A tryptophan sits in a loop of D-aminoacyl-tRNA deacylase, offering a binder its broad aromatic ring. Elsewhere on this target, a strand offers backbone hydrogen bonds.

The target's sequence is: MKAVVTRVRSASVVVDDSVVGSIPDSDVGGLLVLIGVATGDTSATARAMAEKLARLRIFEGSTADGRPTEVSALDVDAPMLVVSQFTLMGDTSHGRRPSWSAAAKPAEAEPIFNACVEELRDRGLSVDTGVFGAYMAVESVNDGPFTVLVDIPSGDRS

The starting minibinder, 67 residues long, is: MIEEAKSLLELLKVQEIEVEELAPGVYRLSGYVIDDDGNKHIIEITVWKKDGRSYQRLAAYIDRSSQ

A model of the two together, with the target as the first chain:
């Protein structure tokens, strides 16, 4: 399972000219998360991804004595907008055309994607999604040049 | 702005990325992905700045001309 994480001030997912999920504009903002599900990912892989996303230290905070430090979405109660993106699982190691053999098919991917979203919610985060498998427009106001790739191999579930 | 958008499209495995200035300070980066079924997906990102904020719109479409 791979995720591309962007710190945003606001974001929305638009399907058929309707907003179906959003991060409201605020001083904290939130995380826009694009997720690709791999073949062999399980609900354990999804829970490991959720743990990593929830604790990723990408927000600004302070230590007890006032020094700057990085804090997580859990620490600041930042909302997330989580969108499925299968092309993250593309393999470009053989020529210029991506191979998709590592990407889970939609019927396999959707339950695993949903397991990741549910785990984030179970940890107390506000999580909106798009419509799985729909063509979507993702609009955002980005909060700095933060694009972080998180990779949880299918065997990394403890 | 443009460099970050290009990096995102590269993470999404978008091929043949082209940059177009739609208006002063408004850029569209676009390319494609061909899936295992041979469907061509056009993937584009539009980026601009206004009042010190960085705006982004990422969208995907099916290219019906590919078969």
């Amino acid at each position: 399972m791979k995720a591309v994480v962007t710190r945003v001030r606001s974001a929305s997912v638009v399907v058929d000219d309707s907003v179906v999920g959003s991060i409201p504009d605020s001083d904290v903002g939130g995380l826009l998360v694009l997720i690709g599900v791999a073949t062999g990912d399980t609900s354990a892989t999804a829970r490991a991804m959720a743990e990593k996303l929830a604790r990723l230290r990408i927000f600004e905070g302070s230590t007890a004595d006032g020094r700057p430090t990085e804090v997580s979405a859990l620490d600041v109660d930042a909302p997330m907008l989580v969108v499925s993106q299968f092309t993250l699982m593309g393999d470009t190691s053989h020529g210029r055309r991506p191979s998709w053999s590592a990407a889970a098919k939609p019927a396999e991917a959707e339950p695993i994607f949903n397991a990741c979203v549910e785990e984030l919610r179970d940890r107390g985060l506000s999580v909106d999604t798009g419509v799985f498998g729909a063509y979507m427009a993702v609009e955002s106001v980005n909060d700095g040049p933060f694009t972080v790739l998180v990779d949880i191999p299918s065997g990394d579930r403890s | 702005m443009i460099e970050e958008a290009k990096s995102l499209l590269e993470l999404l495995k978008v091929q043949e990325i082209e940059v177009e200035e739609l208006a002063p300070g408004v850029y569209r980066l676009s390319g494609y992905v061909i899936d295992d079924d041979g469907n061509k997906h056009i993937i584009e990102i539009t980026v601009w700045k206004k009042d010190g904020r960085s705006y982004q719109r990422l969208a995907a479409y099916i290219d019906r001309s590919s078969q």

Every structure and outcome here is computed, with no affinity measurement behind it.

At the start, the binder's fourth strand pairs with the target's Val138 to Asn142, while binder residues Lys13, Val33 and Asp36 gather around that tryptophan, Trp100. Each step edits the baseline, meaning the best binder so far, and its edits carry forward only if it does better.

What happens if Glu4 goes to Leu, Arg53 to Met and Ser54 to Gly? The combination is predicted to impair binding. Leu4 still touches the target's Pro145, and Gly54 keeps the backbone bond to its Asn142. Met53, however, gives up a salt bridge to the target's Asp25, and binder Gln15 loses a hydrogen bond. Those losses, or a floppier strand, could be responsible.

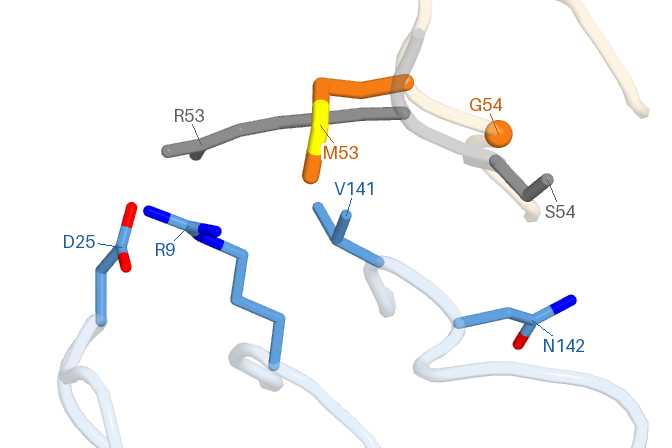
Arg53 to Met and Ser54 to Gly near target Arg9, Asp25, Val141 and Asn142, with old side chains gray, new ones orange and target residues blue. Each close-up shows one of several predicted models, with close polar atoms joined by dashes; the description keeps to bonds found in a majority of the models.

How does the binder fare with Leu12 to Asn, Gln15 to Asp and Gln56 to Ala? It is predicted to bind far more weakly, and no reliable complex emerges. In the baseline, helical Leu12 rests against the target's Gln85 and Leu88, while the two glutamines hydrogen-bond to its Arg96 and Asn142. Losing a hydrophobic anchor may matter, but the edits cannot be separated.

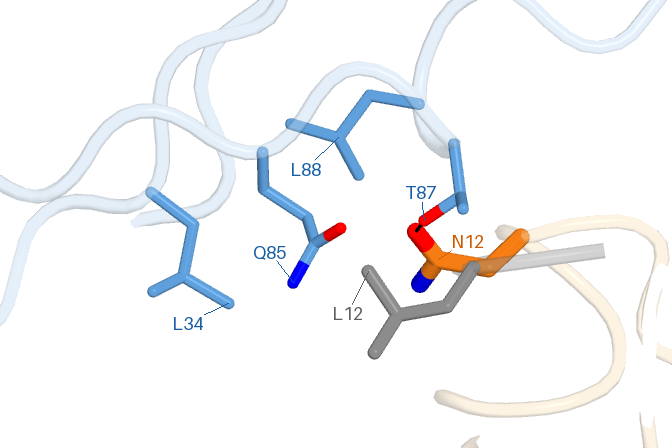
Leu12 to Asn beside target Leu34, Gln85, Thr87 and Leu88.

What about Leu12 to His, His41 to Phe and Ala60 to Leu? This step is predicted to be very harmful, leaving the binder's placement uncertain. Histidine puts a polar ring where leucine was, Phe41 cannot make the old hydrogen bond to the target's Tyr135, and Leu60 adds bulk near that tyrosine. Any of these could contribute.

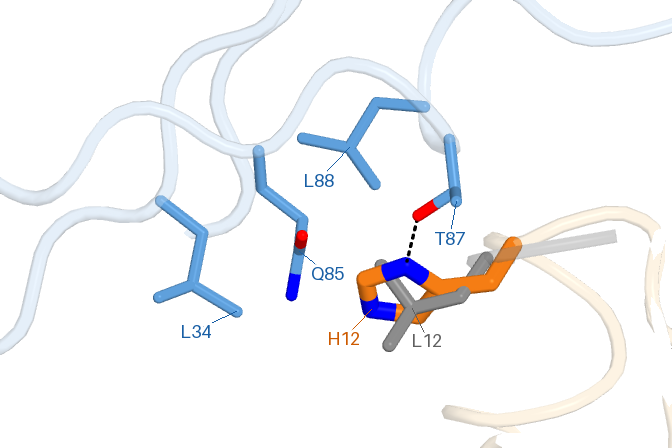
Leu12 to His among target Leu34, Gln85, Thr87 and Leu88.

What does Tyr55 to Arg do on its own? It is predicted to impair binding. Both side chains lie against the target's Val141 from the fourth strand, so the contacts do not explain the difference. Perhaps tyrosine covers that surface better than a flexible, charged chain.

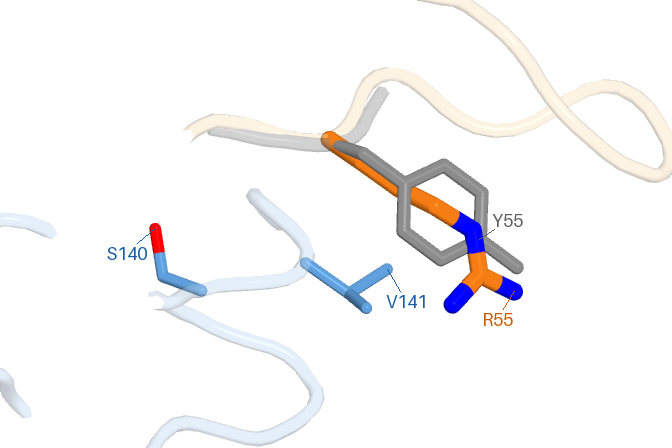
Tyr55 to Arg next to target Ser140 and Val141.

Does it matter if Gln15, in the loop after the helix, goes to Glu? The edit is predicted to be harmless, but brings no gain and is not kept. Glu15 gives up the hydrogen bond to the target's Arg96 backbone, stays against its Pro98 and now touches its Arg97. That bond therefore looks dispensable.

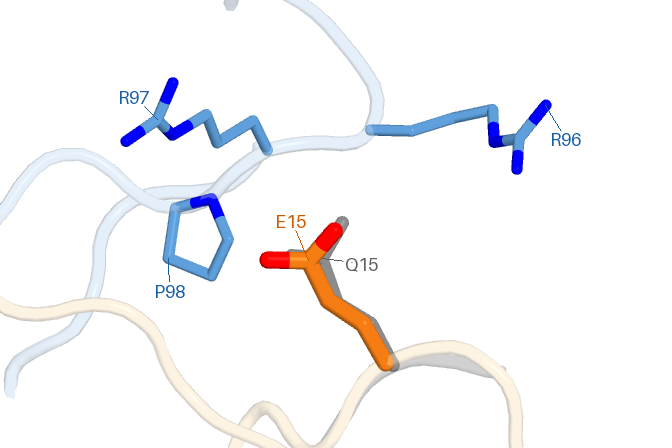
Gln15 to Glu with target Arg96, Arg97 and Pro98.

Where do Glu4 to Gln, Tyr55 to Phe and Ala59 to Ser lead? The resulting design is predicted to bind more weakly. These positions still meet the target's Pro145, Val141 and Ala137, respectively, so the contacts offer no explanation. Even conservative edits can carry a cost together.

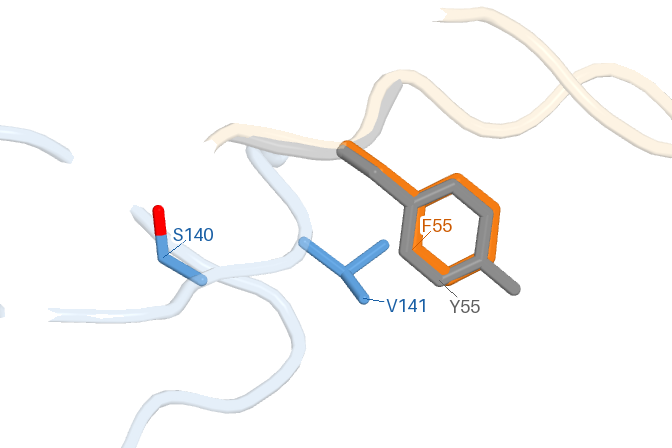
Tyr55 to Phe beside target Ser140 and Val141.

What follows from Asp36 to Tyr, in a binder loop? Predicted binding is essentially unchanged, and the baseline stands. The tyrosine stays against the target's Trp100 and replaces the salt bridge to its Lys105 with simple packing. Elsewhere, binder Ala60 meets target Tyr135 and binder Gln15 loses its hydrogen bond. The gains and losses may roughly cancel.

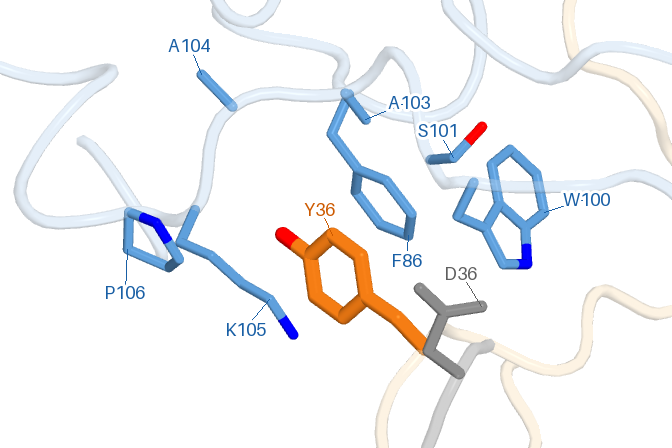
Asp36 to Tyr near target Phe86, Trp100, Lys105 and Pro106.

How do Leu12 to Glu, Ile34 to Phe and Arg57 to Gln work out? They are predicted to impair binding severely, with no trustworthy arrangement to inspect. Glu12 would bring a charge up against the target's Leu88, Phe34 enlarges a residue whose backbone bonds to its Trp100, and Gln57 cannot keep the salt bridge to its Glu139. Burying a charge is a plausible cost, though it is not isolated here.

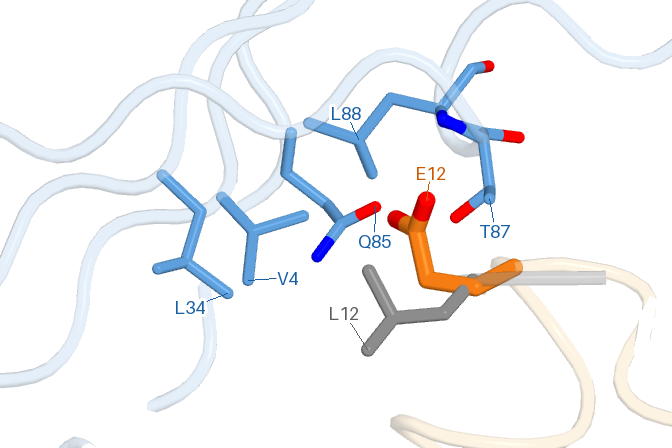
Leu12 to Glu, overlaid on the baseline's pose, with target Val4, Leu34, Gln85, Thr87 and Leu88.

And if the neighboring helix residue, Leu11, goes to Arg? The edit is predicted to be harmful. Arginine still reaches the target's Val4, but binder Lys13 parts from target Pro98, and binder Asp36 loses its salt bridge. A hydrophobic side chain probably suits the valine better, and the mismatch may unsettle other contacts.

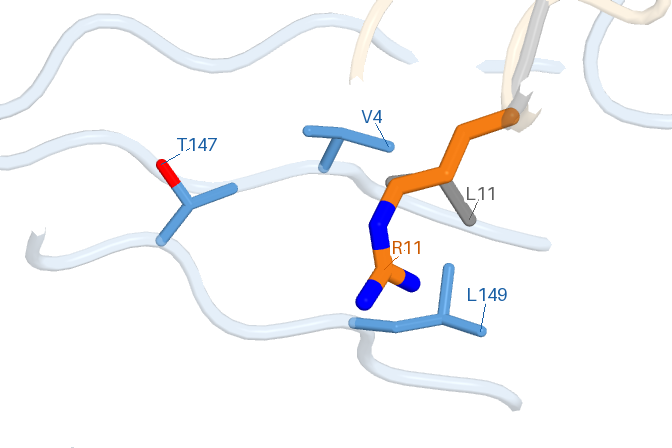
Leu11 to Arg near target Val4, Thr147 and Leu149.

What comes of Lys13 to Asn, Gln15 to Ile and Ile43 to His? Together they are predicted to be about neutral, so none is kept. Asn13 bonds to the target's backbone at Thr87 instead of Leu88 and remains against its Trp100. Ile15 still touches the target's Pro98, His43 only grazes the surface, and binder Asp36 loses its salt bridge. The loop after the helix seems to tolerate some rearrangement.

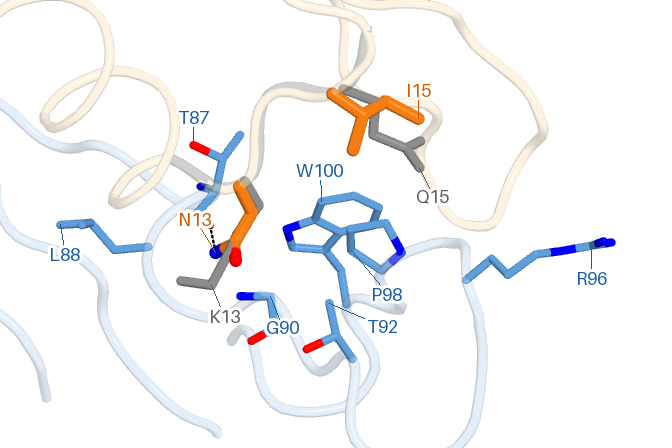
Lys13 to Asn and Gln15 to Ile with target Thr87, Leu88, Arg96, Pro98 and Trp100.

What is the effect of Met1 to Ser, Tyr55 to Arg and Ile62 to Asn? This design is predicted to bind more tightly, and all three edits enter the baseline. Ile62 simply leans on the target's Tyr135, whereas Asn62 settles by its Ser84 and Met136 and hydrogen-bonds to its backbone at Val131, Gly133 and Ala134. Binder Tyr61 gains contacts too, while His41 and Ala59 lose some.

An amide can both donate and accept hydrogen bonds, which suits exposed loop backbone. Since position 1 makes no lasting contact and Arg55 alone is unfavorable, Asn62 is the likeliest contributor, though it is not tested alone.

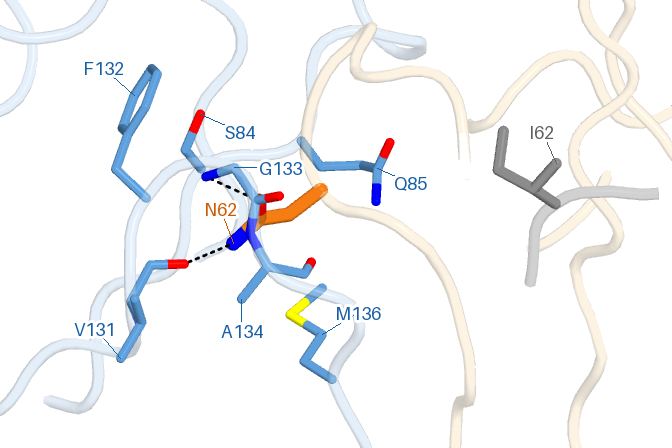
Ile62 to Asn, with the old binder overlaid on the new pose, among target Ser84, Val131, Gly133, Ala134 and Met136.

How does this baseline respond to Leu58 to Gly? Binding is predicted to be much weaker. The backbone bond to the target's Val138 survives, but binder Asn62 loses bonds to target Val131 and Ala134, and binder Tyr61 leaves that alanine. Binder Asp63 does gain a bond to target Ser84. Glycine may loosen the strand that positions the following loop.

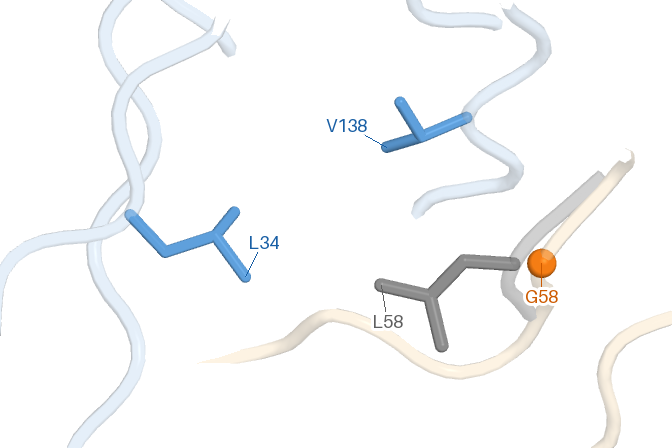
Leu58 to Gly beside target Leu34 and Val138.

What if Arg55 returns to Tyr and Asn62 to Ile, while Ala59 goes to Pro? The step is predicted to impair binding greatly, and the model cannot place the binder with confidence. Isoleucine cannot make asparagine's side-chain hydrogen bonds. The starting design has both Tyr55 and Ile62, however, so suspicion also falls on proline, which tends to distort strands.

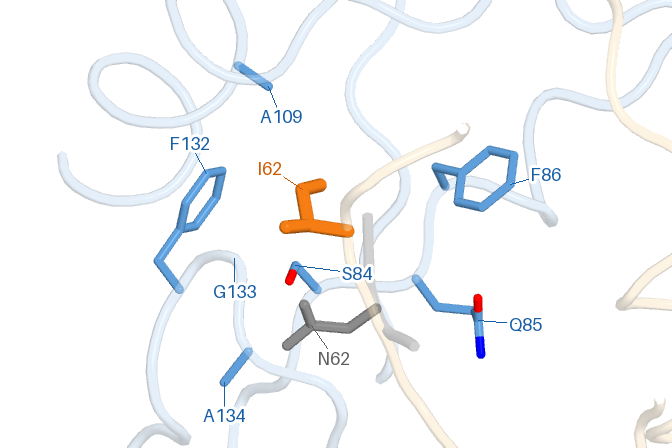
Asn62 to Ile near target Ser84, Phe86, Gly133 and Ala134.

What would you expect from Glu4 to Asp, Leu12 to Trp and Asn62 to Gln? The set is predicted to be very harmful, and gives no dependable structure. Tryptophan may be too large for leucine's place by the target's Leu88, and glutamine may overshoot the backbone groups that asparagine reaches. Asp4 also shortens a side chain that touches the target's Pro145.

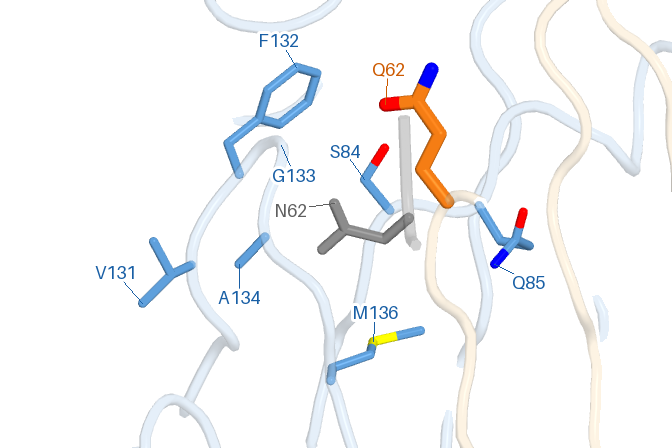
Asn62 to Gln, overlaid on the baseline's pose, with target Ser84, Val131, Gly133 and Ala134.

What does Ala59 to Lys do in the fourth strand? It is predicted to improve binding and joins the baseline. Alanine only brushes the target here, while lysine lies against its Ala137, plausibly using the hydrocarbon part of its long chain. The gain comes even though binder Tyr61 loses a bond to target Gln85 and binder Asp63 leaves target Phe132.

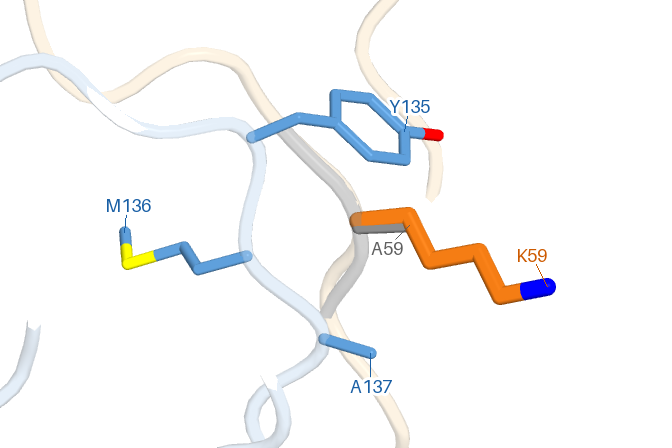
Ala59 to Lys alongside target Tyr135, Met136 and Ala137.

How about Lys13 to Ser, Arg57 to Val and Asp63 to Glu? The design is predicted to bind far more weakly, so the baseline holds. Ser13 no longer reaches the target's Gly90 and Thr92, and Val57 touches its Glu139 without a salt bridge. Glu63 shifts toward the target's Ser84 and Phe132, while binder Asn62 loses a backbone bond to target Phe86. The cost may be shared among these changes.

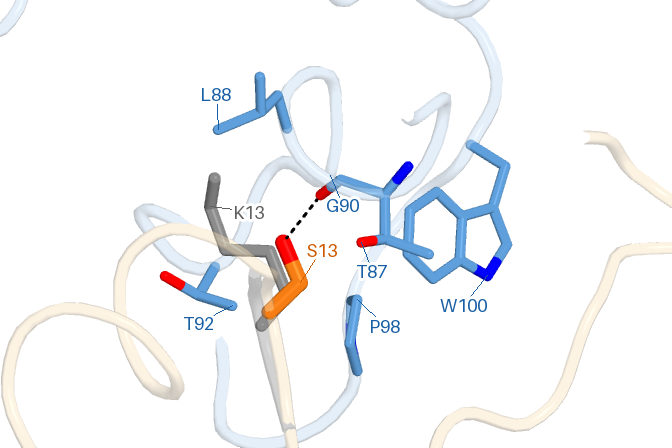
Lys13 to Ser with target Thr87, Leu88, Gly90, Thr92, Pro98 and Trp100.

The best design overall carries Met1 to Ser, Tyr55 to Arg, Ala59 to Lys and Ile62 to Asn. It is predicted to bind far more tightly than the start, with a confidently modelled interface.

Its sequence is: SIEEAKSLLELLKVQEIEVEELAPGVYRLSGYVIDDDGNKHIIEITVWKKDGRSRQRLKAYNDRSSQ

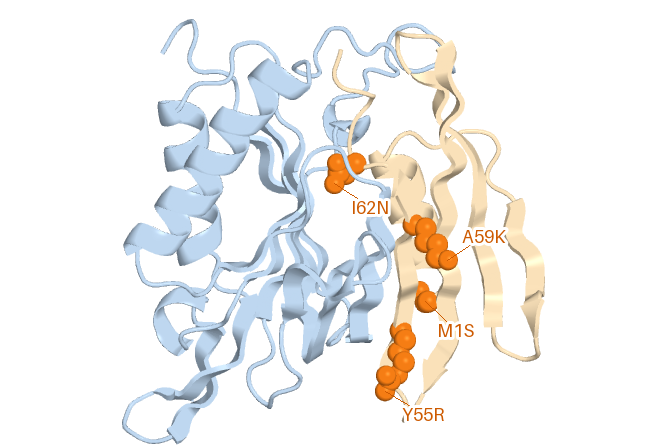
The final complex, with the target pale blue, the binder pale orange and side chains that differ from the start as orange spheres.

For this target, the predictions favor a binder strand whose positions 54, 56, 58 and 60 pair with the target's backbone from Asn142 to Met136. Along it, they favor leucine at 58, a long side chain such as lysine at 59 and probably arginine at 57, facing the target's Glu139. Just beyond, asparagine at 62 appears well suited to the target's loop backbone. On the binder's helix, leucines at 11 and 12 cover the target's Val4 and Leu88, while binder positions 33 and 36 flank its Trp100. Binder positions 15 and 36 allow some variety.

The predictions argue against glycine at 58, arginine at 11 and arginine at 55 as a lone edit. They also caution against proline in the pairing strand and against replacing Leu12 or Asn62, although that evidence comes only from combined edits.